Student: The target is an Hpt domain-containing protein from Pseudomonadota: MSSQHISQAQFEELRDLLEDDFIDLINTYMSDSEQRLEEMQVAFDNDDNRMGFEASHSLKGASSNLGATHLTEMCYQLQEICRGGQIHKHQQLIHEIKAESQAVNNDIKQLINSQ

The starting design is a 94-residue minibinder: SEPSRLYRLAHESYQKLAAAQPVIDVRRDGFLARLDEIRAAGGGDPDEVERRLKKETRDFIRDGIKLFPEARDIIMEIGLTPERQVKIDKARRQ

Backbone model:
Amino acid sequence: MSSQHISQAQFEELRDLLEDDFIDLINTYMSDSEQRLEEMQVAFDNDDNRMGFEASHSLKGASSNLGATHLTEMCYQLQEICRGGQIHKHQQLIHEIKAESQAVNNDIKQLINSQ
Amino acid sequence: SEPSRLYRLAHESYQKLAAAQPVIDVRRDGFLARLDEIRAAGGGDPDEVERRLKKETRDFIRDGIKLFPEARDIIMEIGLTPERQVKIDKARRQ
Repeated sequence: MSSQHISQAQFEELRDLLEDDFIDLINTYMSDSEQRLEEMQVAFDNDDNRMGFEASHSLKGASSNLGATHLTEMCYQLQEICRGGQIHKHQQLIHEIKAESQAVNNDIKQLINSQ
Repeated sequence: SEPSRLYRLAHESYQKLAAAQPVIDVRRDGFLARLDEIRAAGGGDPDEVERRLKKETRDFIRDGIKLFPEARDIIMEIGLTPERQVKIDKARRQ
């Protein structure tokens, strides 16, 4: 089954590069991405654009490294919204980022289980 | 409260990253220089050059994450960029 939410080519490149360290990287990504999503929600709840900027910037970098291009683009959008001081208008984007992050994690699990 | 704890943890993480950045910068420059050395010395066997570049990249990422776990994603980006930039530059010449 082809991956819809993560580049299989970039994912396999990373698996080949990191060898024994790959699974620990993936587990850390999933834990850290959950933390960033919680920070985005708290930032929205408190109209805290700096916290929202940092959380979205961090998940953007992490997801880009894994080849999750759509999640990366959504995080970039939220990052720029926060740079503009507008997080209070964008709860729907945060919900969409949470959904895309879950979809990325599901694709990761399928890619790992198919090997 | 949970919001207060999250604010404190985020601030502490930012402070750790900012403190680590000068050392990360030195490691970045050294890593890039070692890649250049491998490319200059590798000459005639592309597979050997590729293997050495890959090993250097893996070691840089592994060692960097052990030293600076808070900077994992930045260290990964540094390590992955040279190979991915070559692919981007090749595509742009088309």

How does it sit on the target?

Tutor: Binder helix 1 lies against target Val42, Asp48 and Met51. Helix 2 covers target Leu17 and Leu18 and the acidic residues around them, while helix 3 rests on target Leu14, Leu25 and Asn65. All structures and outcomes here are predictions, so real binding may differ.

Student: What does the replacement R58Q do? Binder Arg58 touches target Leu17 and Leu18, hydrogen-bonds to the Leu17 backbone and forms a salt bridge with Glu19.

Tutor: It ranks far lower than the start, which remains the reference, meaning the best design so far. The variant cannot be placed reliably, possibly because glutamine lacks arginine's reach and charge.

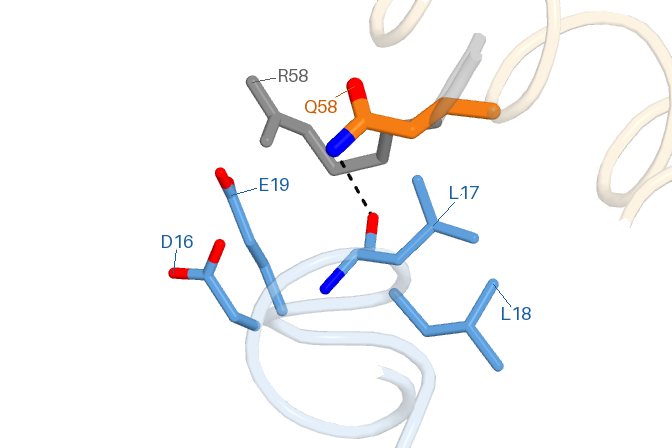
R58Q, with the old side chain in gray, the new one in orange, and target Asp16, Leu17, Leu18 and Glu19 in blue. Only one of the repeated predictions is pictured each time, with dashes for its possible hydrogen bonds; the text goes by what most predictions agree on, which may be fewer bonds.

Student: And Y14L? Binder Tyr14, in helix 1, only grazes target Glu54.

Tutor: That is a large predicted loss, with no dependable binding arrangement. So faint a contact hardly explains it, though leucine may be a poor neighbor for an acidic surface.

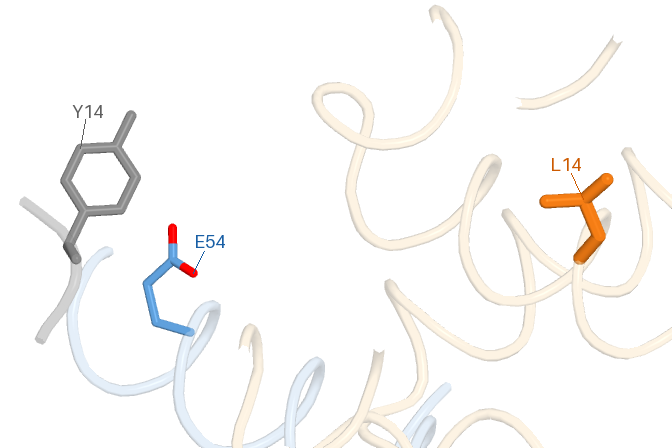
Y14L laid onto the reference pose, beside target Glu54.

Student: In helix 3, binder Arg84 pairs with target Glu13 and hydrogen-bonds to the Asn65 backbone. How does R84Y fare?

Tutor: It underperforms in silico. Tyrosine finds no lasting contact with the target, so the missing polar links may matter in this design.

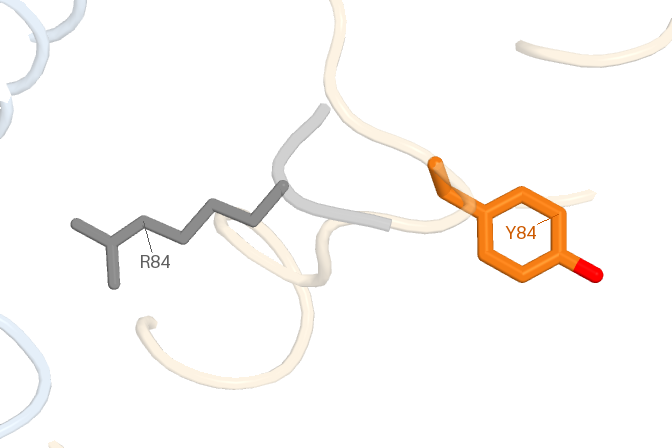
R84Y, with the old binder laid onto the new pose.

Student: What about K54F? Binder Lys54, in helix 2, forms a salt bridge with target Asp16 and leans on Leu17.

Tutor: The predicted effect is strongly negative, and the pose becomes uncertain. Phenylalanine could cover a leucine, but it offers the nearby acid no charged partner, which is a plausible cause.

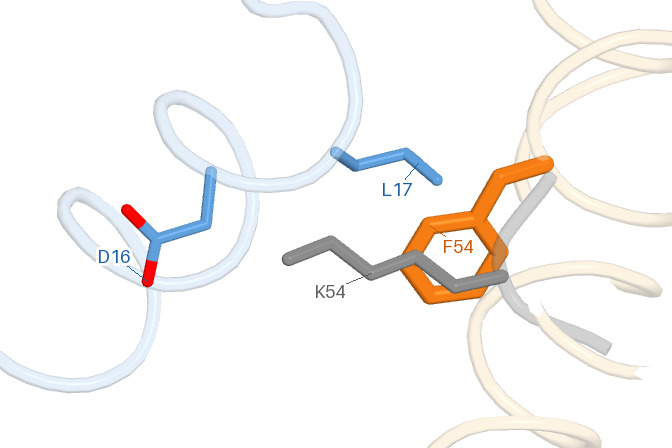
K54F with target Asp16 and Leu17.

Student: Back at binder Tyr14, with its faint touch on target Glu54, what does Y14Q give?

Tutor: A predicted gain, making this variant the reference. Gln14 settles against target Glu54. Taken with the leucine result, this suggests that the site suits a flexible polar side chain, able both to donate and to accept hydrogen bonds.

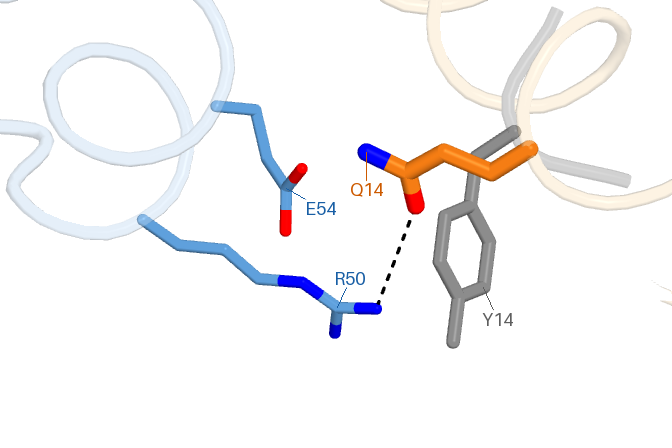
Y14Q with target Arg50 and Glu54.

Student: With Gln14 in place, what happens in the Y7R trial? Binder Tyr7, in helix 1, hydrogen-bonds to target Asp48 and lies against it and Met51.

Tutor: The rank is about the same, so tyrosine stays. Arg7 forms a salt bridge with target Asp48 but leaves Met51. Binder Pro3 picks up target Val42 and Asn46, while binder Leu6 loses target Glu38. These exchanges may cancel out.

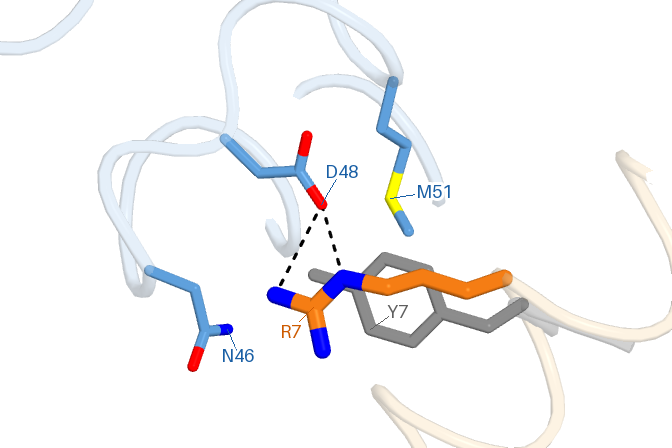
Y7R with target Asn46, Asp48 and Met51.

Student: How about R58M? Binder Arg58 lies along target Leu17, Leu18 and Glu19, with its backbone hydrogen bond and salt bridge intact.

Tutor: It is computed to be highly unfavorable. Met58 still touches both target leucines, but the polar links disappear. As with glutamine, the likely lesson is that a neutral side chain cannot stand in for arginine here.

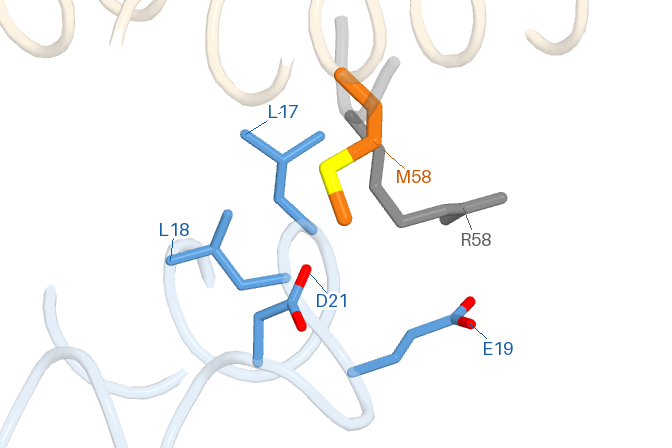
R58M with target Leu17, Leu18, Glu19 and Asp21.

Student: And R84S? Binder Arg84 now touches target Gln10 as well as bonding to Glu13 and the Asn65 backbone.

Tutor: It ranks far below the reference. Ser84 holds no consistent target contact, presumably because it is too short to reach those partners.

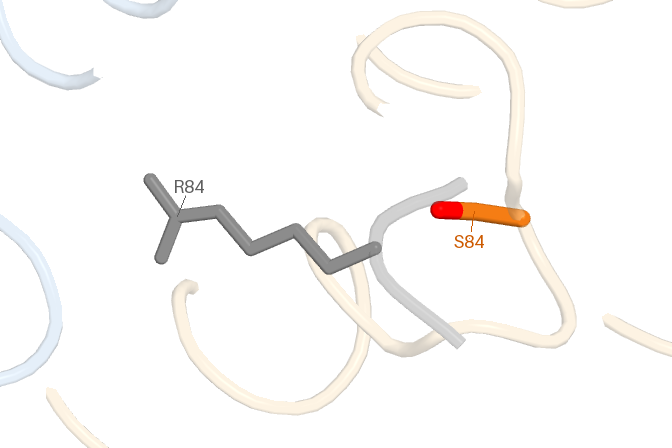
R84S, with the old binder superimposed on the new pose.

Student: Binder Glu83, in helix 3, just brushes target Glu13. What comes of E83W?

Tutor: It outperforms the reference in silico and is carried forward. Trp83 rests on target Leu17. Binder Tyr7 gains target Val42, and binder Lys54 bonds to the target's Asp16 backbone and Glu19, although binder Arg62 loses its salt bridge to target Asp21. Covering a leucine with a broad ring probably helps, as may removing an acid from beside another acid.

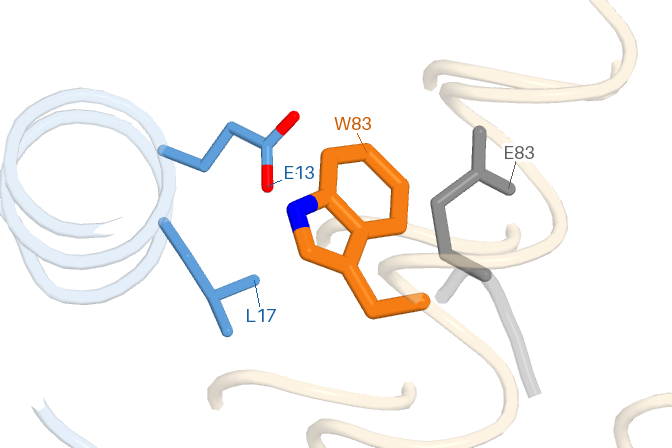
E83W with target Glu13 and Leu17.

Student: Binder Arg62, in helix 2, still touches target Asp21. What does R62I do?

Tutor: The predicted effect is neutral, and the reference stands. Ile62 contacts target Leu18 and Asp21, while binder Arg58 bonds to Asp21 and the Leu18 backbone. Binder Arg72 slips off target Leu25. With a neighbor able to serve that acid, the charge at binder position 62 seems dispensable.

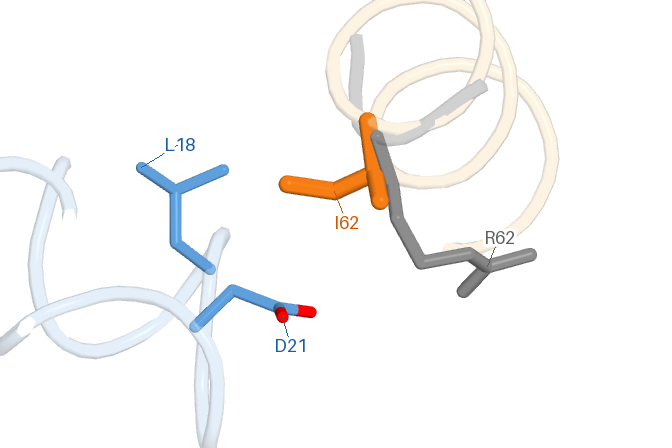
R62I with target Leu18 and Asp21.

Student: What does Y7R do on this reference, where binder Tyr7 touches target Val42, Asp48 and Met51 and hydrogen-bonds to Asp48?

Tutor: Again it ranks about level and is not kept. Arg7 pairs with target Asp48 and this time retains Met51. A salt bridge appears to be a fair trade for what the tyrosine provides.

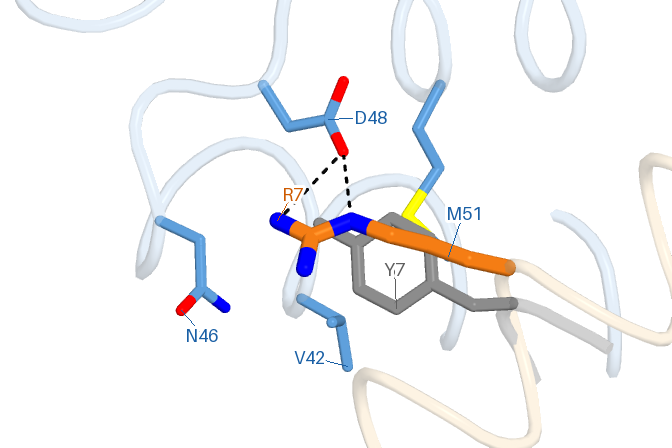
Y7R with target Val42, Asn46, Asp48 and Met51.

Student: In helix 3, binder Arg72 lies against target Leu25 and Thr28 and forms a salt bridge with Asp32. How does R72L fare?

Tutor: It ranks higher and becomes the reference. Leu72 nestles among target Thr28, Tyr29, Asp32 and Ala62. Helix 1 also engages more, with binder Tyr7 reaching target Asn46, and binder Ala10 and His11 meeting target Met51. A compact nonpolar side chain probably fits this partly hydrophobic patch well enough to outweigh the lost salt bridge.

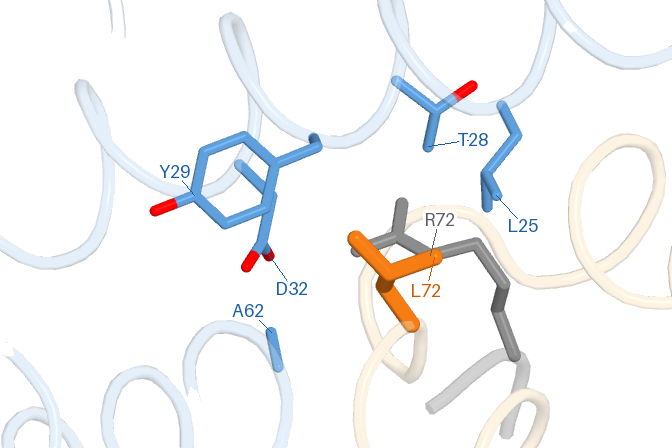
R72L with target Leu25, Thr28, Tyr29, Asp32 and Ala62.

Student: A turn along that helix, binder Met76 contacts target Leu25 and Asn65. What about M76K?

Tutor: There is a large predicted loss. Lys76 hydrogen-bonds to the backbone of target Ser64 instead, and the pose shifts. Despite some new contacts elsewhere, binder Tyr7 loses target Val42, Asn46 and its hydrogen bond to Asp48. A charge is costly to bury beside a leucine, which may drive the rearrangement.

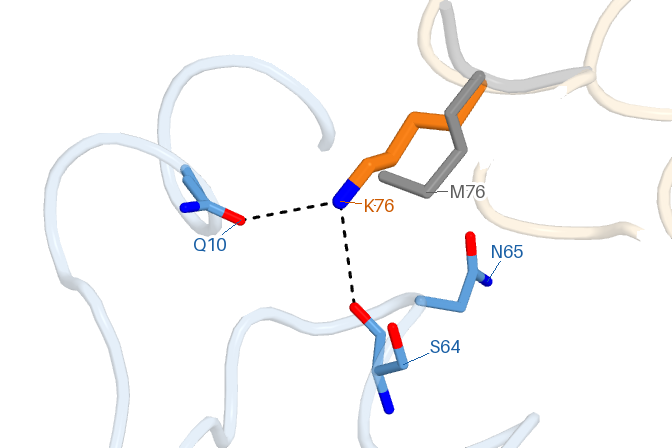
M76K with target Gln10, Ser64 and Asn65, the old binder laid onto the new pose.

Student: And R84K? Binder Arg84 currently pairs with target Glu13 and hydrogen-bonds to both the backbone and side chain of Asn65.

Tutor: The ranking hardly moves, so arginine stays. Lys84 keeps a hydrogen bond to target Asn65 without the Glu13 salt bridge, suggesting that this reference can spare that bridge.

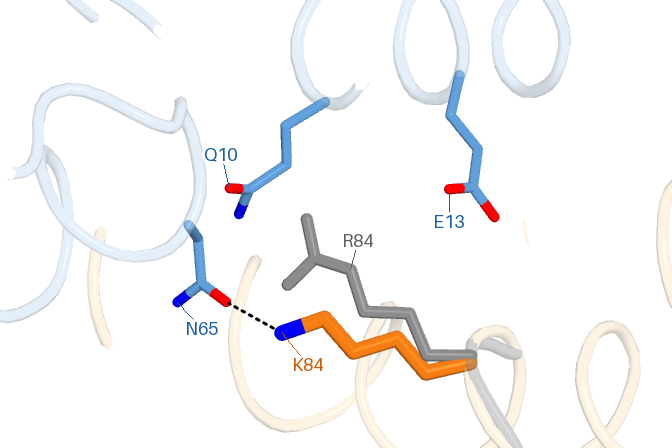
R84K with target Gln10, Glu13 and Asn65.

Student: Binder Lys54 bonds to the target's Asp16 backbone, touches Leu17 and pairs with Glu19. What does K54R give?

Tutor: No appreciable predicted change, and lysine is retained. Arg54 preserves all those interactions and also lies against target Glu19. Set beside phenylalanine, this points to a need for a long, positive side chain.

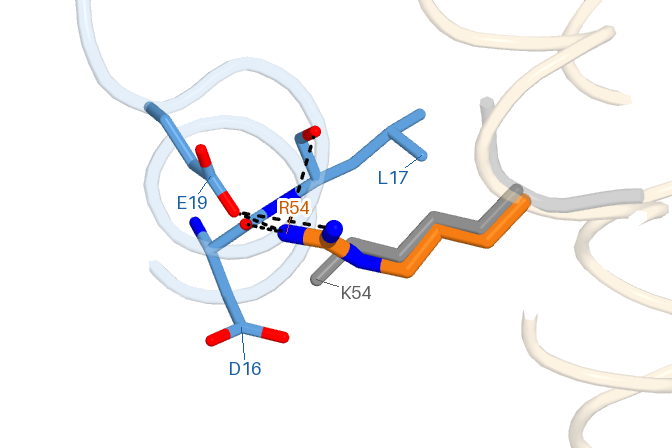
K54R with target Asp16, Leu17 and Glu19.

Student: What about I65H? Binder Ile65, in helix 2, sits against target Asp24 and Leu25.

Tutor: It performs on a par in silico and is not adopted. His65 keeps those neighbors and hydrogen-bonds to target Thr28, while binder Lys66 pairs with target Asp24. However, binder Leu72 and Met76 lose target Ala62 and Leu25, respectively, so lost packing may offset the added polar contacts.

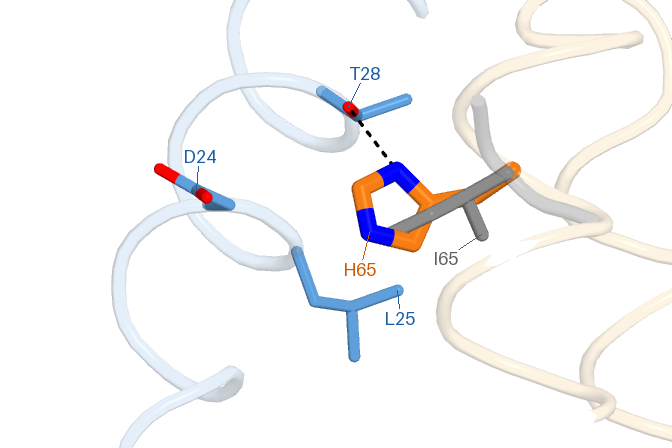
I65H with target Asp24, Leu25 and Thr28.

Student: How does R84D fare, given binder Arg84's links to target Glu13 and Asn65?

Tutor: It ranks about the same, leaving the reference unchanged. Asp84 has no persistent target contact, and binder Glu77 loses its hydrogen bond to target Asn65, but binder Lys87 pairs with target Glu13. That pairing, or the replacements already kept, may cushion the change. The contacts do not fully explain why aspartate is tolerated here when tyrosine and serine underperform on earlier references.

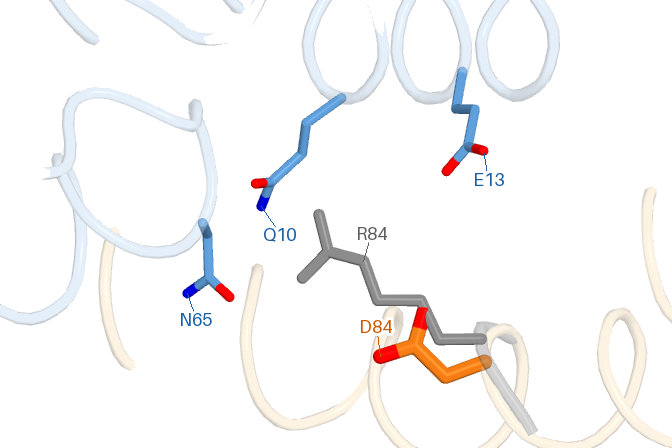
R84D with target Gln10, Glu13 and Asn65.

Student: Which design ranks highest overall?

Tutor: The one carrying Y14Q+E83W+R72L, which ranks far above the start and has a confidently predicted interface. Its sequence is: SEPSRLYRLAHESQQKLAAAQPVIDVRRDGFLARLDEIRAAGGGDPDEVERRLKKETRDFIRDGIKLFPEALDIIMEIGLTPWRQVKIDKARRQ

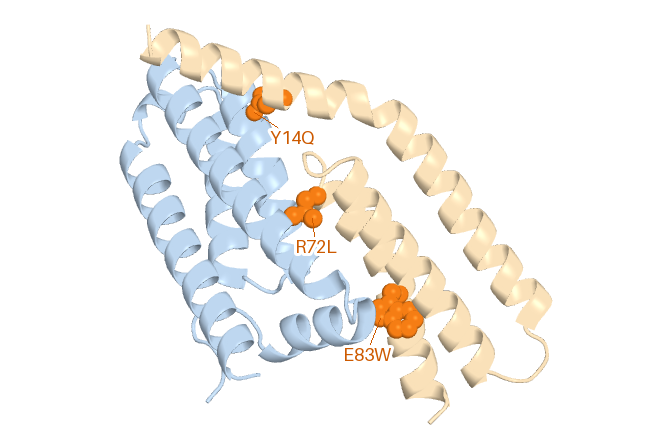
The whole final complex, with the target pale blue, the binder pale orange and the side chains changed by Y14Q+E83W+R72L as orange spheres.

Student: So what does this target want from a binder?

Tutor: The predictions favor nonpolar packing from binder helix 3: Leu72 against target Tyr29 and Ala62, Met76 on target Leu25, and Trp83 on target Leu17. Binder Leu80 covers target Leu14, though no trial tests it.

On helix 2, they favor long, positive side chains, lysine or arginine at 54 and arginine at 58, facing the target's acidic Asp16, Glu19 and Asp21. On helix 1, they favor polar Gln14, which in the final design hydrogen-bonds to target Glu39 and the Met51 backbone, and tyrosine or arginine at binder position 7 to engage target Asp48.

Binder positions 62 and 65 tolerate the alternatives tried. Arginine is the cautious choice at 84, where sensitivity seems to depend on the rest of the design. The predictions argue against neutral replacements at 54 or 58, leucine at 14, and lysine in the nonpolar contact at 76.